Mutating a minibinder against a Saliphagus DUF433 protein

The target, a DUF433 domain-containing protein from Saliphagus or one domain of it: MTITSDEEVLGGEPRIEGTRIAVRHVAGKVIDAGHPPAYVADQLDCSLASVYEALSYYYDNPEEMRAADRANAAAFERVRDSSIKPKEPIS

The starting design, a 77-residue minibinder: GVSAEVYQTRDGRFRIEIERDGRRREVTVKNAIKAADVLHRLFPSKEGTVIVHLPDGEAVRVPVAESDAFFNMLLLQ

Co-folded model of the target and the binder:
């Protein structure tokens, strides 16, 4: 078993067991960015088998994956909106 | 006490400047997942705020409690 969920890790997002690598991270790199699975496994320091199990989970759980994307995007925007910084100083 | 400041480089790596009990040190990690792991080790209570510097010069104040969501989005950009 390589995909698990824990409320205290990544807000309960499904992840590769023993890591903080979410299924969404793998799907984003492979599917959205178009990187080969073996490249992604190397970049994230996980097994190629784990990458394929994460992709399998992603395609088998589309509603859960969409909900996780929305929640993560909302959290990211809250942090960014509270910390907007000006452009580089004029040189 | 412990404080940290994070710098994302253009190659996707992260340089983390750590100050603990008046001592400074630096670690470089290869991706956002590793950077979040370092922060969770430094701030086990999840209290505190770190400044994250992006490659374009923008600096974002990130609460440690929300650092996973922030670094997750950086990983996917």
């Amino acid at each position: 078993m390589t995909i698990t969920s824990d409320e205290e890790v990544l807000g309960g997002e499904p992840r590769i067991e023993g890591t903080r690598i979410a299924v969404r991270h793998v799907a984003g790199k492979v599917i959205d960015a178009g990187h080969p699975p073996a490249y992604v496994a190397d970049q994230l320091d996980c097994s190629l088998a784990s990458v394929y199990e994460a992709l399998s989970y992603y395609y088998d759980n589309p509603e859960e994956m969409r909900a996780a994307d929305r929640a993560n995007a909302a959290a990211f925007e809250r942090v960014r909106d509270s910390s907007i910084k000006p452009k580089e100083p004029i040189s | 006490g412990v404080s940290a400041e994070v710098y994302q480089t253009r190659d996707g790596r992260f340089r983390i400047e750590i100050e603990r009990d008046g001592r400074r040190r630096e670690v470089t990690v290869k991706n956002a997942i590793k950077a979040a792991d370092v922060l969770h080790r430094l701030f086990p209570s999840k209290e505190g705020t770190v400044i994250v510097h992006l490659p374009d010069g923008e600096a974002v104040r990130v609460p440690v409690a929300e650092s996973d969501a922030f670094f997750n989005m950086l990983l996917l950009q």

The target site includes helical residues R24, H25, G28, K29, D42 to L44, N72, F76, V79 and R80, with loop residues such as L10, R20, D45 and S83. The binder meets it mainly through helix 1, strand 5 and helix 2. Every structure and outcome here is a computed prediction, and none comes from an assay.

Each mutant is made from the working design, initially the starting sequence, and replaces it only if predicted to bind better. Mutations are always in the binder.

Problem. K34 in helix 1 forms a salt bridge with target D45, and P63 in strand 5 rests on target V79. Consider K34->Y with P63->K. Does the pair raise, lower, or preserve predicted binding?

Solution. It lowers it, and the mutant cannot be placed reliably on the target. Losing a charge pair or putting lysine against valine could each be responsible.

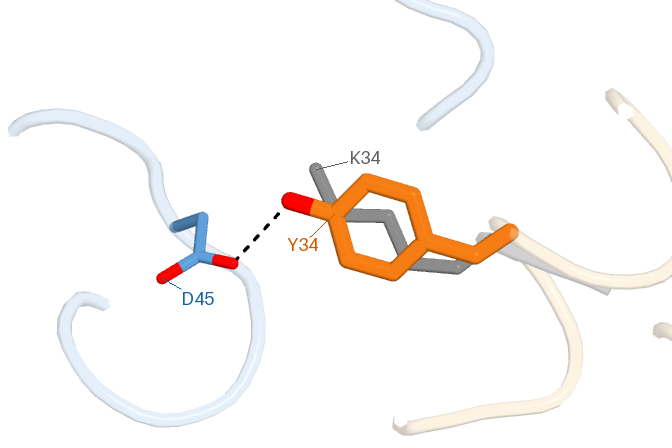
K34->Y near target D45, with the old side chain gray, the new one orange and target residues blue. Throughout, dashed lines are the polar contacts of just the one model drawn; some don't hold up in repeat predictions, and the text doesn't count them.

Problem. V60 in strand 5 touches target S83, while D68 in helix 2 touches target L10 and pairs with target R20. Which direction does predicted affinity move with V60->I and D68->N?

Solution. Downward, with no dependable bound structure. Asparagine lacks the charge that suits R20, though the larger isoleucine may also matter.

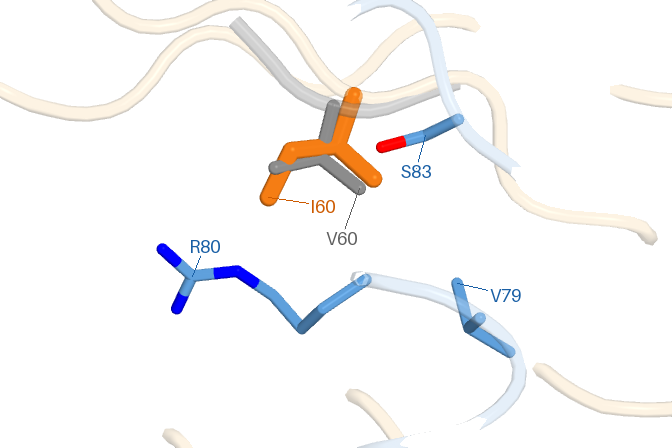
V60->I near target V79, R80 and S83.

Problem. In helix 2, E66 lies against target V79, and L76 against target H25 and G28. Do E66->D and L76->V weaken binding?

Solution. Yes, by prediction, and the binding arrangement becomes uncertain. Both side chains shorten and may no longer reach their partners.

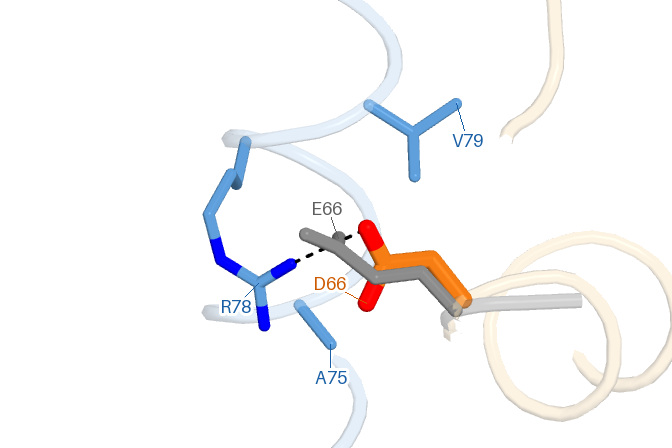
E66->D near target A75, R78 and V79.

Problem. E58 in strand 5 only grazes target R80 and K85, and L76 meets target H25 and G28. Assuming a mutant with E58->L and L76->V were built, would it beat the working design?

Solution. Probably not; it is predicted to fall short, with no trustworthy placement. Two losses now share L76->V, which casts suspicion on valine there without isolating it.

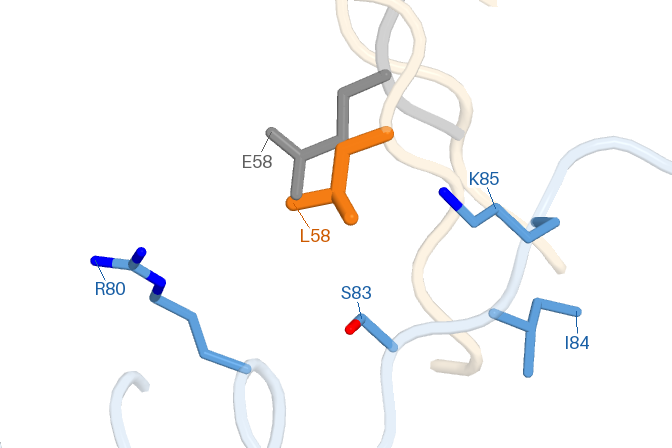
E58->L near target R80, S83, I84 and K85.

Problem. E58 sits near target R80 and K85, and D68 pairs with target R20. Do E58->R and D68->G make the binder stickier?

Solution. No, less sticky in the model, which finds no convincing complex. Arginine may repel its positive neighbors, while glycine gives up the salt bridge and could loosen helix 2.

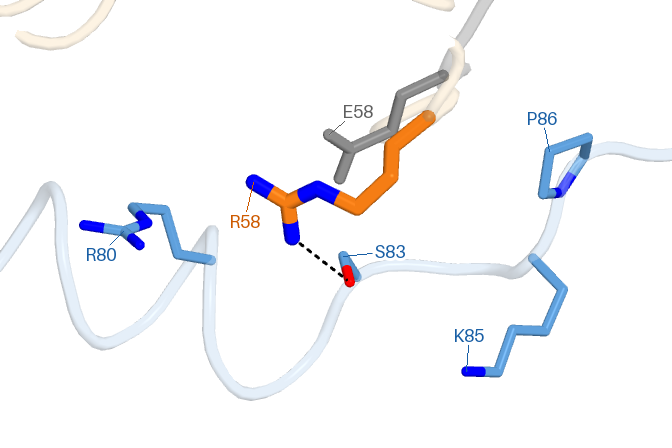
E58->R near target R80, S83, K85 and P86.

Problem. In strand 5, A59 brushes target S83 and K85, and V60 rests on target S83. Describe the change in predicted affinity from A59->L with V60->D.

Solution. It holds roughly steady. L59 remains marginal, while D60 gains a salt bridge to target R80 and a hydrogen bond to S83. The cost of taking aspartate out of water may offset these bonds.

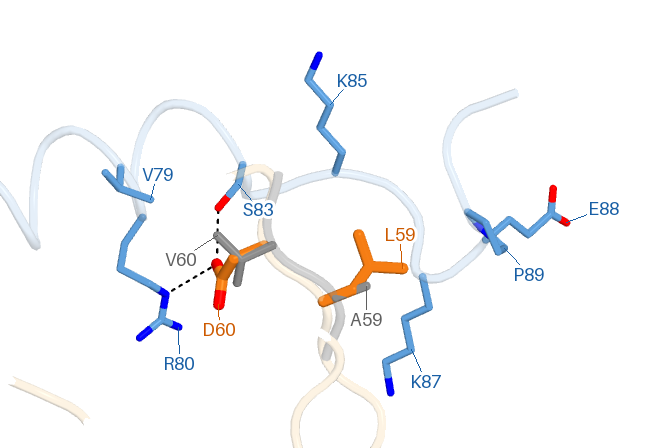
V60->D and A59->L near target V79, R80, S83 and K85.

Problem. Loop residue D56 has no lasting target contact, and R61 in strand 5 skims target V79 and S83. Consider D56->E with R61->A. Is predicted binding raised, lowered, or preserved?

Solution. It is about preserved. E56 stays clear of the target and A61 settles against target I84, suggesting that the long arginine contributes little.

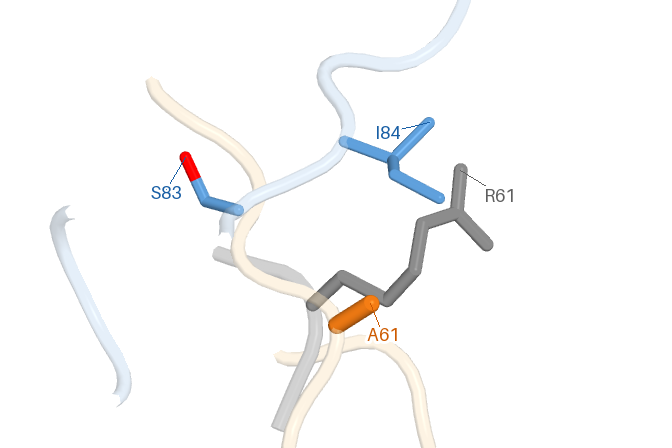
R61->A near target S83 and I84.

Problem. R61 lightly touches target V79 and S83, and the backbone of A69 in helix 2 hydrogen-bonds to target N72. Which way does predicted affinity move with R61->S and A69->S?

Solution. It stays about put. S61 keeps the same faint contacts, and S69 only grazes target N72 and A75. Binder N72 gains a hydrogen bond to target E13, perhaps compensating.

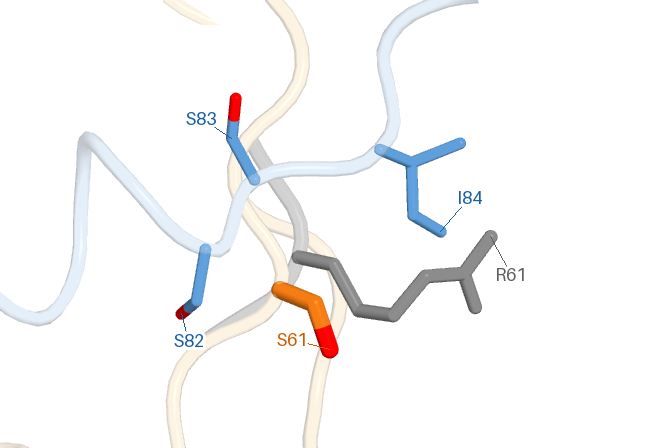
R61->S near target S82, S83 and I84.

Problem. V6 in strand 1 makes no steady target contact. L75 in helix 2 nestles against target H25, K29 and L44, its backbone bonded to K29. Do V6->A and L75->F weaken binding?

Solution. No, they are predicted to strengthen it, and both enter the working design. F75 keeps leucine's partners and A6 stays off the interface. Binder D37 gains a salt bridge to target R20, while binder I33 loses target I21. The ring may fill its patch more fully, but neither mutation is tested alone.

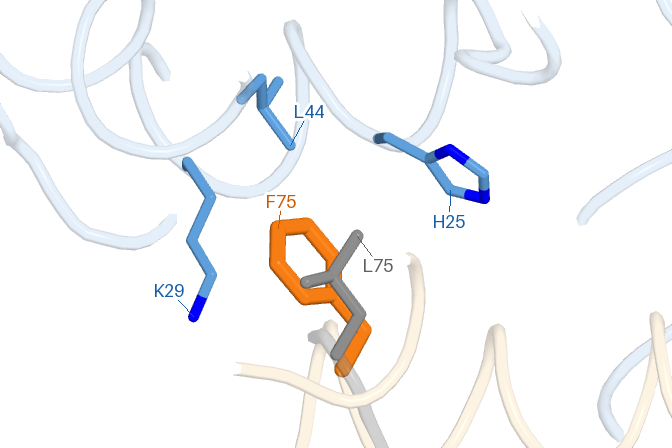
L75->F near target H25, K29 and L44.

Problem. E58 now forms a salt bridge with target R80, and F75 covers target H25, K29 and L44. If built, would a mutant with E58->L and F75->E outdo the working design?

Solution. Probably not; it is expected to bind more weakly. L58 loses the salt bridge, and E75 pairs with K29 but gives up H25 and L44. A charge pair may be a poor substitute for nonpolar coverage here.

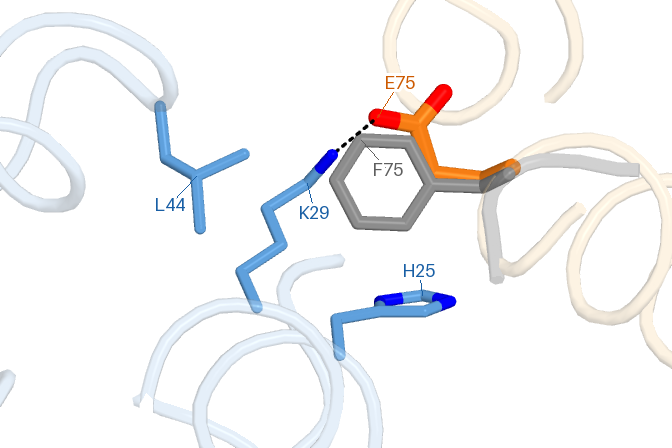
F75->E near target H25, K29 and L44.

Problem. K34 pairs with target D45, and F75 contacts target H25, K29 and L44. Do K34->E and F75->L make the binder stickier?

Solution. No, it is predicted to be less sticky. E34 puts a negative charge beside D45, and L75 does not reach L44. Repulsion and poorer filling are both plausible causes.

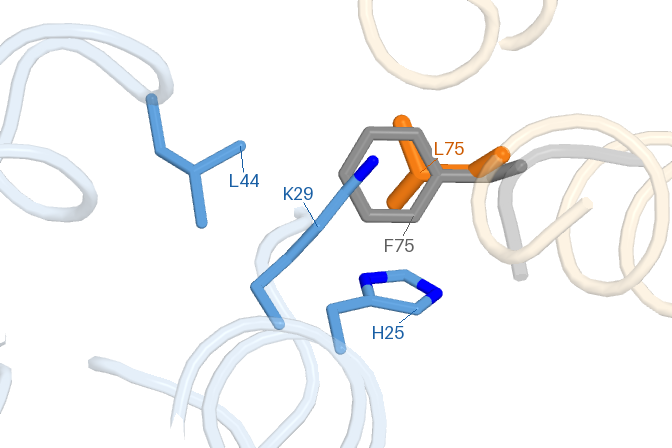
F75->L near target H25, K29 and L44.

Problem. E66 touches target V79 and now forms a salt bridge with target R78. Describe the change in predicted affinity from E66->W.

Solution. It falls. Tryptophan lies across target A75, R78 and V79, but the salt bridge goes, and binder L76 loses target H25. Glutamate's combination of charge and reach seems more useful than bulk.

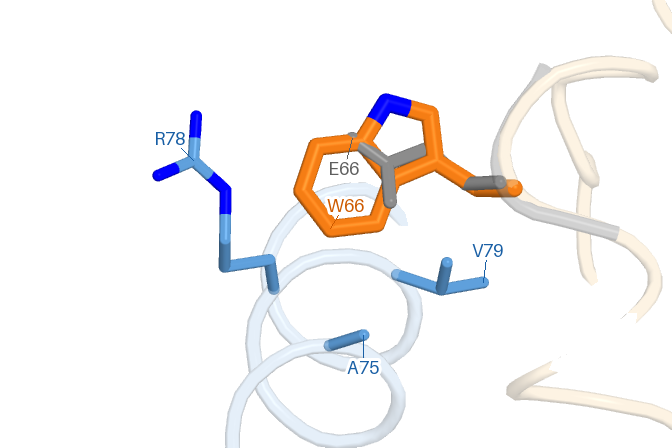
E66->W near target A75, R78 and V79.

Problem. Binder N72 in helix 2 lies against target H25 and hydrogen-bonds to it and to target N72. Consider N72->S. Does it raise, lower, or preserve predicted binding?

Solution. It raises it greatly, and S72 joins the working design. Serine stays against H25 and hydrogen-bonds to it and to target R24. Binder K30 gains contact with target Q43, and binder I33 and K34 with target L44. The smaller polar side chain may let the binder seat more closely.

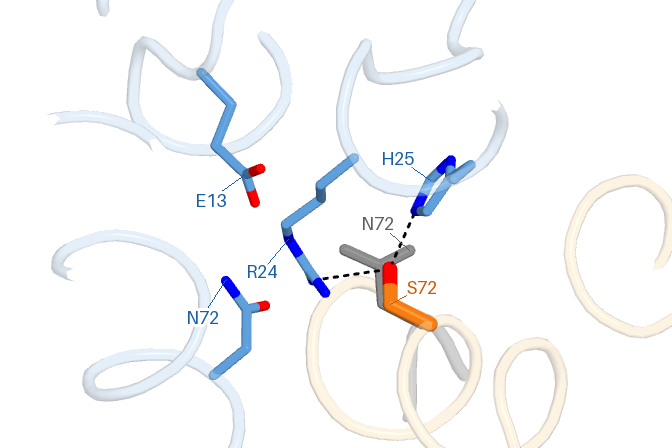
N72->S near target E13, R24, H25 and N72.

Problem. E17 in strand 2 has no persistent target contact. Which direction does predicted affinity move with E17->V?

Solution. Essentially nowhere. Valine is also out of the target's reach, which probably explains the indifference.

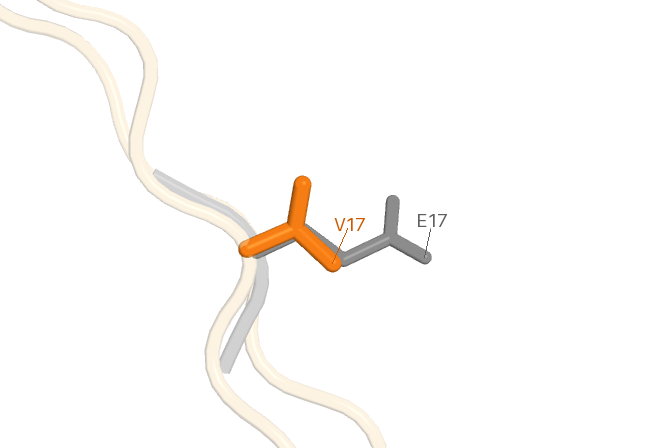
E17->V, with no target residue close enough to draw.

Problem. L74 in helix 2 leans on target F76. Does L74->D weaken binding?

Solution. Yes, predicted binding drops sharply. Aspartate has no steady target contact, and binder I33 and K34 lose target L44. Leucine's shape and nonpolar surface probably suit the aromatic ring and help position the binder.

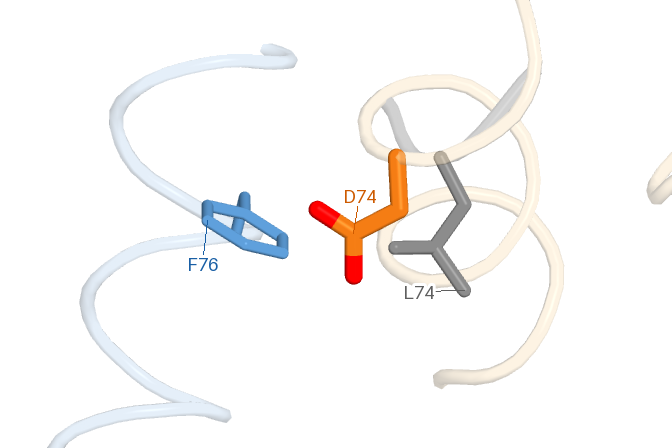
L74->D near target F76.

Problem. A36 in helix 1 makes no regular target contact, while M73 in helix 2 touches target N72, A73 and F76. Would a mutant with A36->N and M73->Q, if built, beat the working design?

Solution. Most likely, yes, by prediction, and both mutations are kept. Q73 hydrogen-bonds to target N72 while staying against F76, N36 grazes target R20, and binder D68 gains a hydrogen bond to the backbone of target L10. Glutamine may suit this partly polar spot, though the credit cannot be divided.

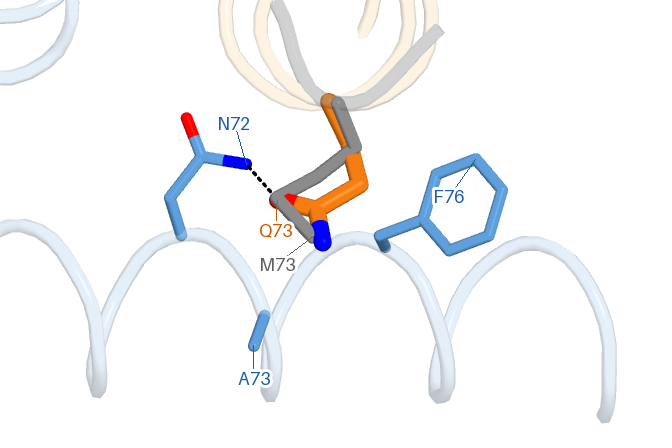
M73->Q near target N72, A73 and F76.

Problem. I33 in helix 1 sits against target H25 and L44, and L74 against target F76. Do I33->T and L74->M make the binder stickier?

Solution. No, far less sticky in the model, with no reliable bound arrangement. Threonine offers less nonpolar surface and methionine lacks leucine's branched shape, so either could spoil the fit.

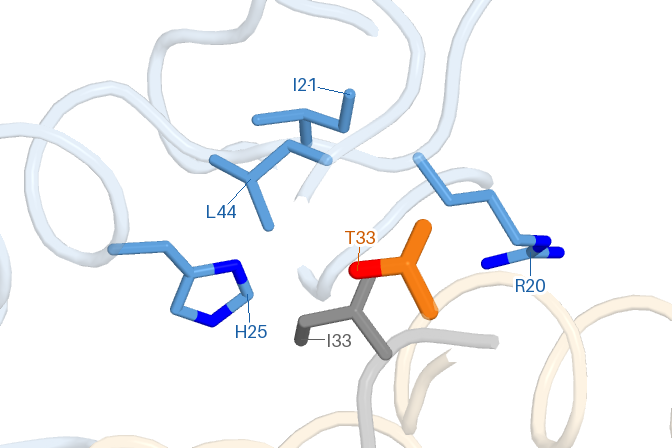
I33->T near target R20, I21, H25 and L44.

The best design carries V6->A, A36->N, N72->S, M73->Q and L75->F. It is predicted to bind far better than the start, with a confidently modelled interface.

Its sequence: GVSAEAYQTRDGRFRIEIERDGRRREVTVKNAIKANDVLHRLFPSKEGTVIVHLPDGEAVRVPVAESDAFFSQLFLQ

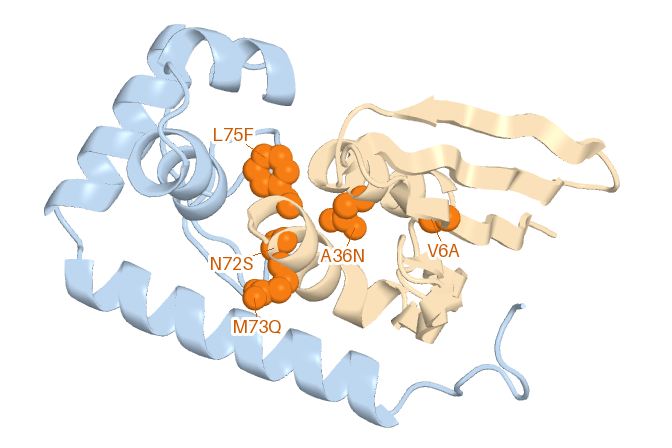
The final complex, with the target pale blue, the binder pale orange and side chains that differ from the start as orange spheres.

The predictions favor an interface carried by helix 2. The clearest evidence, from single mutations, supports a small hydrogen-bonding serine at binder position 72 beside target H25, leucine at 74 against target F76, and glutamate at 66 near target R78 and V79. Paired mutations suggest phenylalanine at 75 over target H25, K29 and L44, glutamine at 73 toward target N72, and retaining nonpolar I33 and L76. Binder F70 and V62 also cover target V79, but are untested.

Around this center, the models favor complementary charges: binder K30 and K34 toward target D45, binder D68 toward target R20, and binder E58 toward target R80. Binder positions 17, 56 and 59 to 61 appear tolerant of the changes tried, apart from V60->I, which appears only in a losing pair. The predictions discourage acids at 34, 74 or 75, tryptophan at 66, removing the charge at 68, and shrinking 33 or 76, although most of these warnings also rest on paired mutations.